The target is a TonB C-terminal domain-containing protein from Flavobacteriales, possibly just one domain of it: MKNLTLLFILCSFFACAQETNTSELKEESPIVYLPKETDVMPVFDGCVLYPTVQENVNCFSAQMNNKFIEIFNSKFDHTKLPKGVVKITYVIGKEGKLKEIKGQGAEELIPYALEVFDEINKDIIYQPAIKNGIPVDVKFSMPFRLQ

The starting binder is an antibody Fv, numbered sequentially along each chain: VH: EVQLVESGGGLIQPGGSLRLSCVVSGFTVSDYRMSWIRQAPGKGLEWVSVIGRYGAPLYADSVKGRFTISRDSSQNTLYLQMNSLRAEDTAVYYCARDHNGFDAWGQGTLVTVSS VL: DIQMTQSPSPLSASVGDRVTITCQASQDISNELNWYQQKPGKAPKLLIHDASKLQAGVPSRFSGSGSGTDFTFTISSLQPEDIATYYCQQDYNYPYTFGGGTKVEIK

Backbone model:
């Protein structure tokens, strides 16, 4: 093995040691899985656990979308709102709570879509996704179109 | 010790503008839906506007296009910008927090629109 | 818009009387109806949410019932401090709308 450490030693003996002596070790970002990368994914109300991850993803997405549309139409007159597409992305954490909820797309529609999404999910604690026997964070997206 | 305090009311001529403020304490203004509700002298309550937790505004038809609801979370304050004021806008204006109904109200600020 | 029709208005009653106020919505609003008390010169106070759920600290003589389009607010035994105007309000759809109010007076 070659001495790239030698170049690092020349630079690092003084300056790098000072910058690393503070216990400011660089931590890896949390790993966030996609549902198909997990062994078990969360289940939305109205779904059962199916044999394949794809079946479970399909049920979760359909039930969430149906609930979203139900609540959106109950609260808002959609004929008076901005038209467009919003993509909501969110994480179901290893502790079962939603986090990192973001919207992108039709900017004027995003706040309305996020309001409804939060209403559905604010009091739900999911069973988290499992990977290799360990609870993990899992990321989802939900497109919403208002025409 | 939830508190809401309105200010900015006064006497204004038709066509004029006012900005109402509502300073809140005991909670963060962006954690709840926040509304303005008004009451003309001797009359009932009328919902005017709401701002949602994510900033979505809605307005009663009677004020749409003339009033703008907004907030500033750094100052923990709700606002109502009122333009093109009319005599029928004369009322006490309340700000209110929406948490399973309007569960906290300010004392109100009087807006009088008169020639 | 959902119209809220409130009756009677006004209402005169004696201390100790059972007082009943009704509120009718122009369409089904499930149980999403709130009741407020407003004393002269004061802001409204929420008494009941979701048709029948009493707010903390509100005396048990106040109650609410109903669902769909027909709702009832009851004071089981009127007290002198209950002199106020009472409003129903739906929070089913925007715009949120109030009933016209019922002024309760002591005979």
């Amino acid at each position: 093995m070659k001495n790239l450490t030698l170049l690092f030693i020349l630079c690092s003996f003084f300056a790098c040691a000072q910058e690393t002596n503070t216990s400011e070790l660089k931590e890896e970002s949390p790993i966030v899985y996609l549902p198909k990368e997990t062994d078990v994914m969360p289940v939305f109300d109205g779904c059962v656990l199916y044999p394949t991850v794809q079946e479970n993803v399909n049920c979760f997405s359909a039930q969430m979308n149906n609930k979203f549309i139900e609540i959106f139409n109950s609260k808002f007159d959609h004929t008076k709102l901005p038209k467009g597409v919003v993509k909501i992305t969110y994480v179901i954490g290893k502790e079962g709570k939603l986090k990192e909820i973001k919207g992108q797309g039709a900017e004027e529609l995003i706040p309305y879509a996020l309001e409804v999404f939060d209403e559905i999910n604010k009091d739900i604690i999911y069973q988290p996704a499992i990977k290799n026997g360990i609870p993990v964070d899992v990321k989802f997206s939900m497109p919403f179109r208002l025409q | 010790e939830v508190q809401l305090v309105e200010s900015g009311g006064g006497l204004i001529q038709p066509g004029g503008s006012l900005r109402l403020s509502c300073v809140v304490s005991g909670f963060t203004v962006s954690d709840y839906r926040m509304s303005w509700i008004r009451q003309a002298p001797g009359k009932g309550l009328e919902w005017v506007s709401v701002i949602g937790r994510y900033g979505a505004p809605l307005y009663a038809d009677s004020v749409k296009g003339r009033f703008t609801i907004s907030r500033d979370s750094s100052q923990n304050t709700l606002y109502l910008q009122m333009n093109s004021l009319r005599a029928e806008d004369t009322a006490v204006y309340y700000c209110a927090r929406d948490h399973n109904g309007f569960d906290a109200w300010g004392q109100g600020t009087l807006v009088t629109v008169s020639s | 818009d959902i119209q809220m029709t409130q009756s009677p208005s006004p209402l005169s009653a004696s201390v100790g009387d059972r007082v009943t106020i009704t509120c009718q919505a122009s369409q089904d609003i499930s149980n999403e109806l709130n009741w407020y008390q407003q004393k002269p010169g004061k802001a409204p106070k929420l008494l009941i949410h979701d048709a029948s759920k009493l707010q903390a600290g509100v005396p048990s003589r106040f109650s609410g019932s109903g669902s769909g389009t027909d709702f009832t607010f009851t004071i089981s035994s009127l007290q002198p401090e209950d002199i106020a105007t009472y409003y129903c309000q739906q929070d089913y759809n925007y715009p949120y709308t109030f009933g016209g109010g019922t002024k309760v007076e002591i005979k």

The site is mostly helical. On the target, Pro111, Tyr112, Leu114 and the loop residue Phe76 offer nonpolar surface, with acidic Glu115 and Asp118 nearby. Heavy-chain Tyr54, Ala56 and Leu58 cover the nonpolar part, while heavy-chain Arg33 and Arg53 pair with the acids. The light chain meets target Ser74 and Lys75. All structures and binding effects here are computed, and none is measured.

Introducing heavy-chain A56G and light-chain E32D is predicted to leave binding about the same. Ala56 rests on target Pro111 and Tyr112, whereas glycine only grazes the surface, and the shorter Asp32 loses the salt bridge to target Lys75. The binder shifts and heavy-chain Arg33 pairs with target Asp118, which may compensate. The starting design stays.

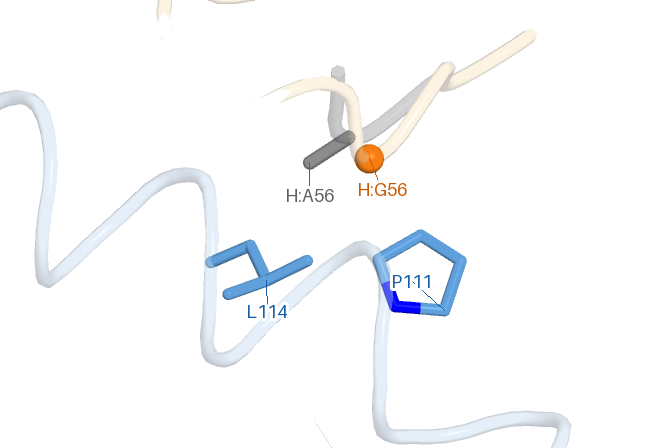
Heavy-chain A56G near target Pro111 and Leu114, with the old binder laid onto the new pose, the old side chain gray, the new one orange and target residues blue. Throughout, dashed lines are the polar contacts of just the one model drawn; the description keeps to bonds found in a majority of the models.

The thing to know about heavy-chain Y54N with light-chain N93M is that the predicted interaction hardly changes. The small Asn54 gives up the ring's packing along target Pro111, Leu114, Glu115 and Asp118. Met93 trades a hydrogen bond to the target Ser74 backbone for packing on Lys75 and Phe76. Gains and losses seem to cancel in a shifted pose, and neither replacement is kept.

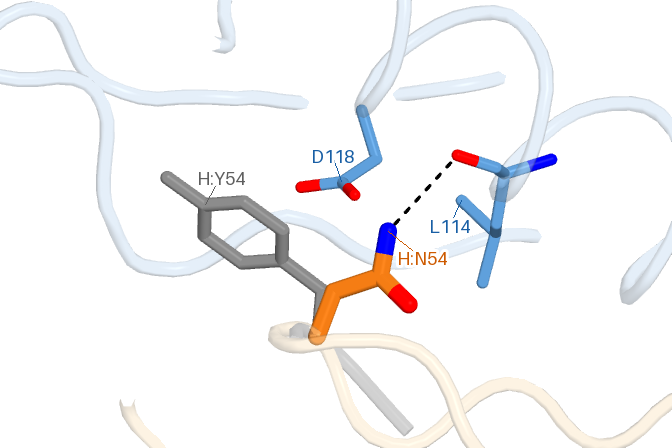
Heavy-chain Y54N near target Leu114 and Asp118, with the old binder laid onto the new pose.

There is reason to expect that heavy-chain R53P and light-chain Y92R make binding much weaker. Arg53 forms a salt bridge with target Asp118 and hydrogen-bonds through its backbone to Glu115; proline has neither the charge nor the backbone NH. Arg92 may also bring positive charge near target Lys75. No reliable pose emerges, so these explanations are inferences, and the pair is dropped.

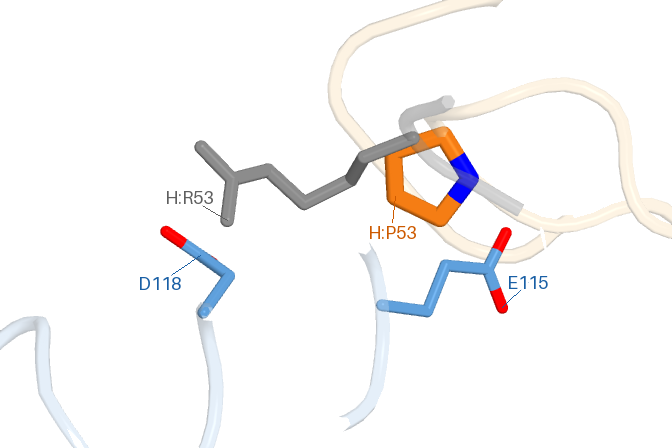
Heavy-chain R53P with target Glu115 and Asp118.

Swapped into the best design so far, heavy-chain P57L and N100Y greatly boost predicted binding. Leu57 retains proline's backbone hydrogen bond to target Tyr112. Asn100 has no lasting contact, but tyrosine reaches far enough to lie against target Lys122 and hydrogen-bond to Asp123. Light-chain Tyr94 also gains a backbone hydrogen bond with target Lys75. The longer reach at 100 is a plausible cause, though the replacements are not tested apart. Both are carried forward.

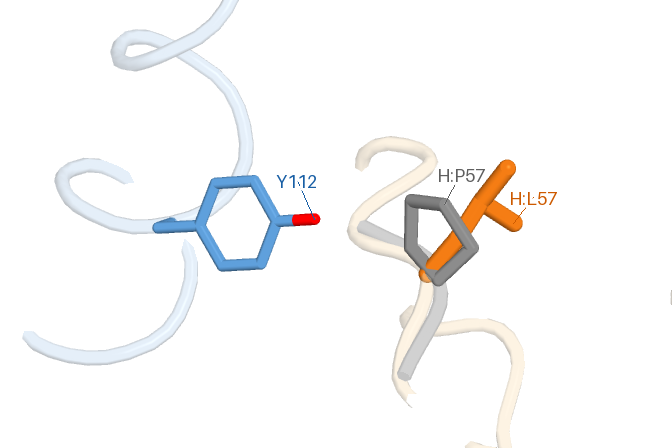
Heavy-chain P57L with target Tyr112.

Introducing heavy-chain R33T and R53E is expected to lower binding sharply. Arg33 now bridges to target Glu115 and Glu119, and Arg53 to Asp118. Removing both positive charges and adding a negative one probably makes the binder repel this acidic stretch. The variant finds no dependable pose, and both arginines stay.

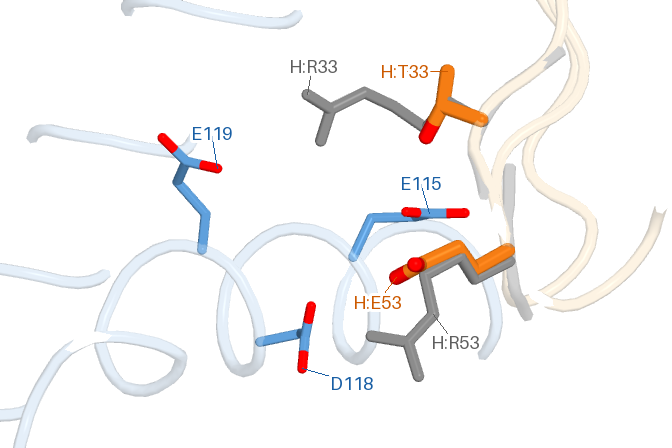
Heavy-chain R53E and R33T with target Glu115, Asp118 and Glu119.

The thing to know about heavy-chain G52F with A56G is that the pair weakens the predicted interaction. Gly52 only brushes target Glu115, while phenylalanine packs against Phe76, Tyr112 and Glu115. Gly56, however, loosens the hold on target Pro111 and Tyr112. Since A56G appears earlier in a neutral pair, strain from the ring at 52 is a possibility, but the contacts do not settle it. Neither is kept.

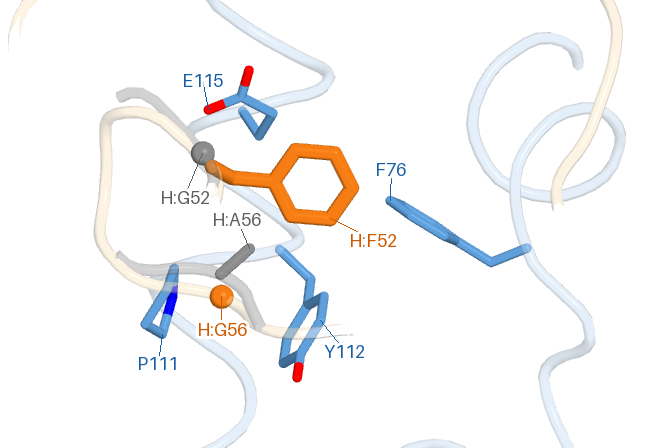
Heavy-chain G52F and A56G with target Phe76, Pro111, Tyr112 and Glu115.

There is reason to expect that heavy-chain Y54L and L57K make binding much weaker. Leu54 still packs on target Leu114 and Asp118 and reaches Ile101, but lacks tyrosine's hydrogen bond to Asp118. Lys57 loses the backbone bond to target Tyr112. The pose moves, and heavy-chain Tyr100 comes off target Lys122. Losing Tyr54 is tolerated in an earlier pair, so that alone may not explain the drop. This step is discarded.

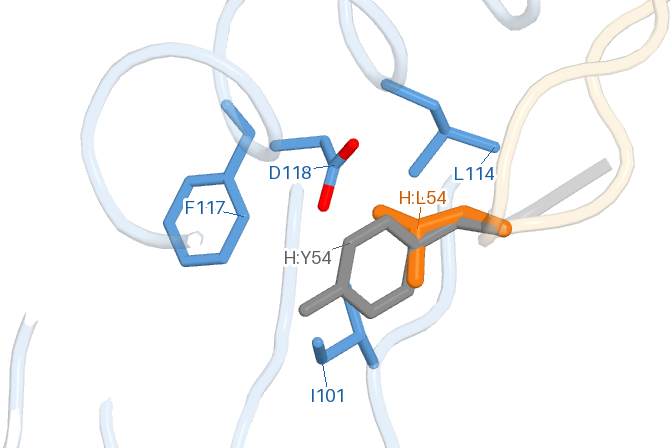
Heavy-chain Y54L with target Ile101, Leu114, Phe117 and Asp118, with the old binder laid onto the new pose.

Swapped into the best design so far, heavy-chain G55T and light-chain D91E severely impair predicted binding. Thr55 skims target Pro111 as glycine does, and Glu91 preserves the backbone hydrogen bond to target Lys75. The contacts leave the loss unexplained, although glycine may permit a loop shape that branched threonine resists. The pair is set aside.

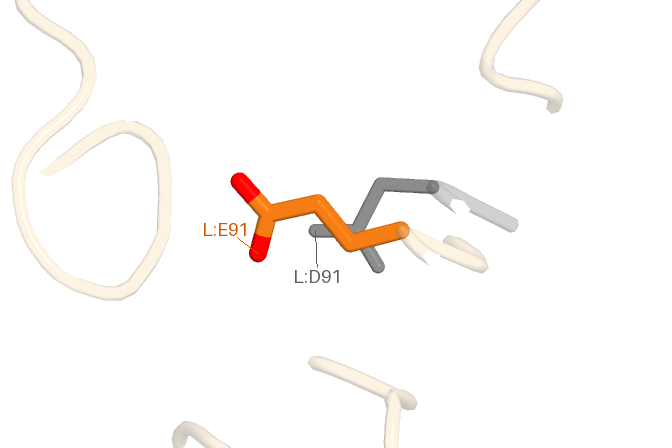
Light-chain D91E, with no target residue close enough to be drawn.

Introducing heavy-chain A56S and light-chain Y94T is predicted to lower binding greatly. Serine adds a hydroxyl where alanine faces target Pro111 and Tyr112. Threonine removes the ring that covers target Phe76, at a position whose backbone also bonds to Lys75. Either could spoil a nonpolar contact, but there is no trustworthy pose to inspect, and neither is kept.

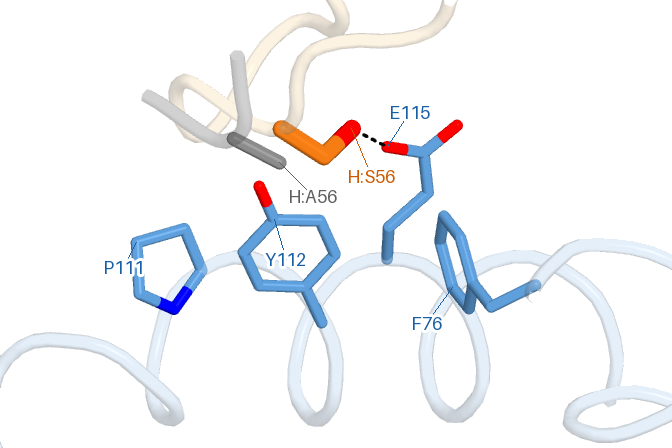
Heavy-chain A56S with target Phe76, Pro111, Tyr112 and Glu115.

The thing to know about heavy-chain R33H with A56R is that the modelled interaction weakens. His33 still touches target Glu115 but loses the salt bridges to it and to Glu119. Arg56 supplies its own bridge to Glu115, yet the binder shifts, losing the backbone bonds from heavy-chain Arg53 and Leu57 and the packing of Leu58 on target Phe76. Positive charge apparently cannot simply be relocated, and the pair is dropped.

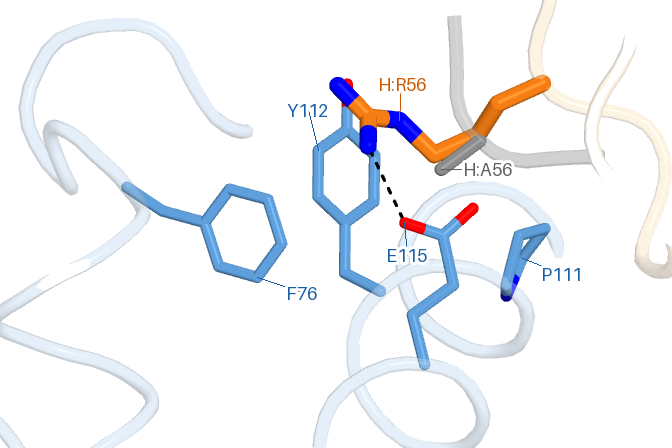
Heavy-chain A56R with target Phe76, Pro111, Tyr112 and Glu115.

There is reason to expect that light-chain Y92H and N93Q make binding stronger. Histidine rests on target Ser74, as tyrosine does. Asn93 at this point lies against target Lys75, whereas the longer glutamine packs on Ser74 and hydrogen-bonds to its backbone. A better polar fit at this edge may account for the gain. Both replacements join the best design so far.

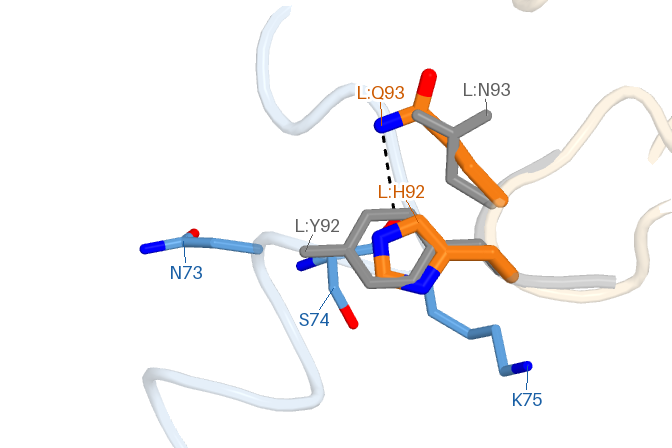
Light-chain N93Q and Y92H with target Asn73, Ser74 and Lys75.

Swapped into the best design so far, heavy-chain A56F and light-chain Q93G boost predicted binding. Alanine covers only target Pro111 and Tyr112, while the phenylalanine ring extends to Phe76 and Glu115 as well. Gly93 gives up glutamine's hydrogen bond, but light-chain Glu32 regains its salt bridge with target Lys75. Fuller coverage of the nonpolar patch probably helps, though glycine may contribute. Both are carried forward.

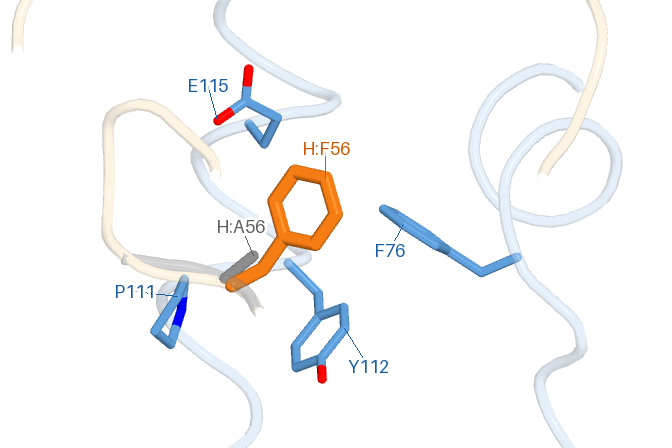
Heavy-chain A56F with target Phe76, Pro111, Tyr112 and Glu115.

Introducing heavy-chain G52L and Y100F is expected to lower binding drastically. Leucine adds bulk at 52, perhaps crowding the new Phe56, and phenylalanine lacks the hydroxyl with which Tyr100 bonds to target Asp123. No convincing pose is found to separate these effects, and the step is discarded.

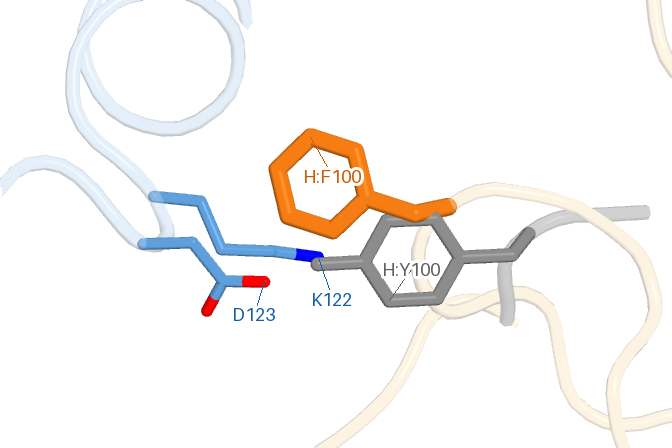
Heavy-chain Y100F with target Lys122 and Asp123.

The thing to know about heavy-chain R53W with light-chain Y94R is that the predicted interaction weakens greatly. Tryptophan cannot replace the salt bridge to target Asp118, and arginine exchanges the ring on target Phe76 for a positive charge beside Lys75. Both look like poor matches, though the modelled pose is too uncertain to confirm either. Neither is kept.

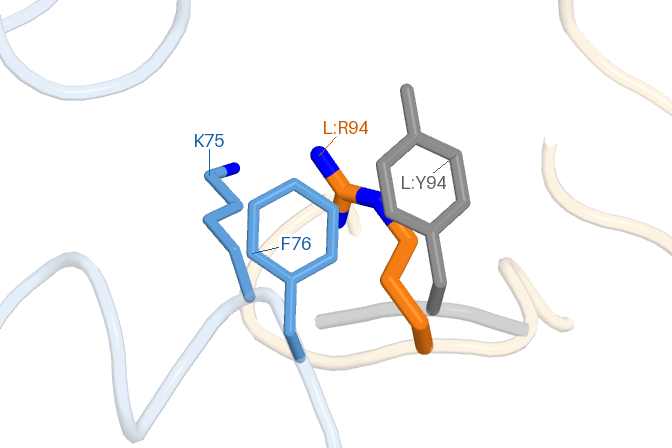
Light-chain Y94R with target Lys75 and Phe76, with the variant laid onto the earlier design's pose.

There is reason to expect that heavy-chain F56A and Y100N, which restore the starting residues, make binding weaker. Ala56 no longer reaches target Phe76 or Glu115. Asn100 hydrogen-bonds to target Lys122 but loses tyrosine's packing and its bond to Asp123, and the light-chain Glu32 salt bridge also disappears. This supports the value of the two rings together, without apportioning it, and both stay.

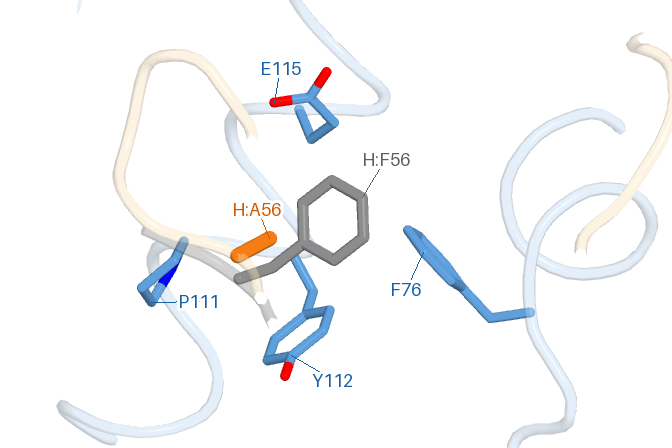
Heavy-chain F56A with target Phe76, Pro111, Tyr112 and Glu115.

Swapped into the best design so far, heavy-chain L58M and Y100F impair predicted binding. Met58 keeps leucine's contact with target Phe76 but not with Tyr112. Phe100 still packs on target Lys122 and Asp123 without the hydrogen bond, and heavy-chain Tyr54 loses some packing and its bond to target Asp118. The pair is dropped. Because Y100F allows a pose here, its earlier partner G52L is the likelier reason that variant lacks one.

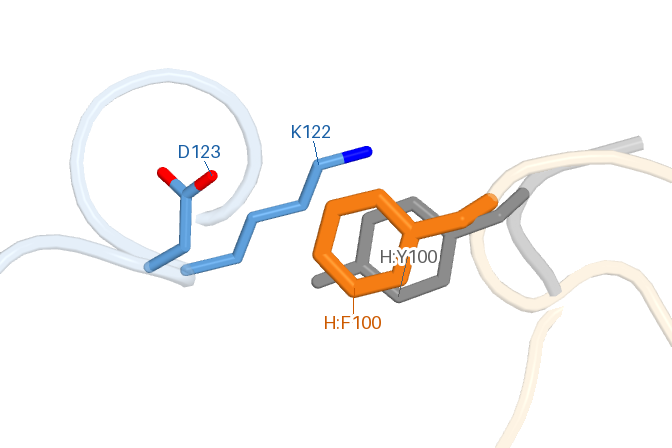
Heavy-chain Y100F with target Lys122 and Asp123.

The best design overall carries heavy-chain A56F, P57L and N100Y with light-chain Y92H and N93G. It has a confidently modelled interface and is predicted to bind far better than the start: VH: EVQLVESGGGLIQPGGSLRLSCVVSGFTVSDYRMSWIRQAPGKGLEWVSVIGRYGFLLYADSVKGRFTISRDSSQNTLYLQMNSLRAEDTAVYYCARDHYGFDAWGQGTLVTVSS VL: DIQMTQSPSPLSASVGDRVTITCQASQDISNELNWYQQKPGKAPKLLIHDASKLQAGVPSRFSGSGSGTDFTFTISSLQPEDIATYYCQQDHGYPYTFGGGTKVEIK

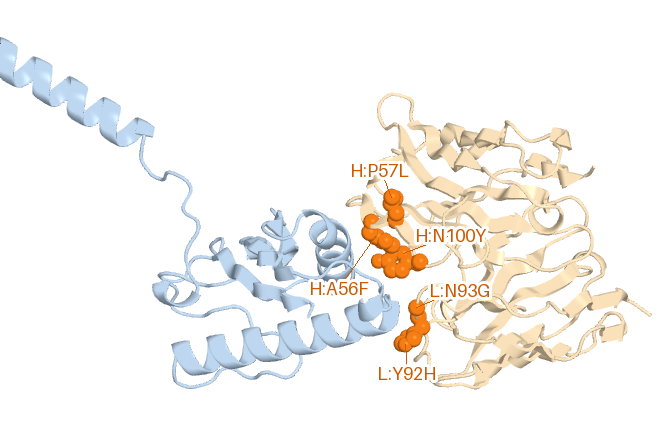
The whole final complex, with the target pale blue, the binder pale orange and side chains that differ from the start as orange spheres.

For this target, the predictions favor arginines at heavy-chain 33 and 53, facing target Glu115, Glu119 and Asp118. They favor ring and nonpolar side chains at heavy-chain Tyr54, Phe56 and Leu58 and light-chain Tyr94, which together cover target Phe76, Pro111, Tyr112 and Leu114. Heavy-chain 100 suits tyrosine, whose ring lies on target Lys122 and whose hydroxyl reaches Asp123. Backbone hydrogen bonds also hold the modelled interface, from heavy-chain Leu57 to target Tyr112 and from light-chain Asp91, His92 and Tyr94 to target Ser74 and Lys75, with light-chain Glu32 pairing with that lysine.

The predictions disfavor removing either arginine, enlarging heavy-chain Gly52 or Gly55, placing serine or arginine at heavy-chain 56, and losing the ring at light-chain 94 or the hydroxyl at heavy-chain 100. Every replacement is tested alongside another, so the preferences that recur across steps deserve the most weight.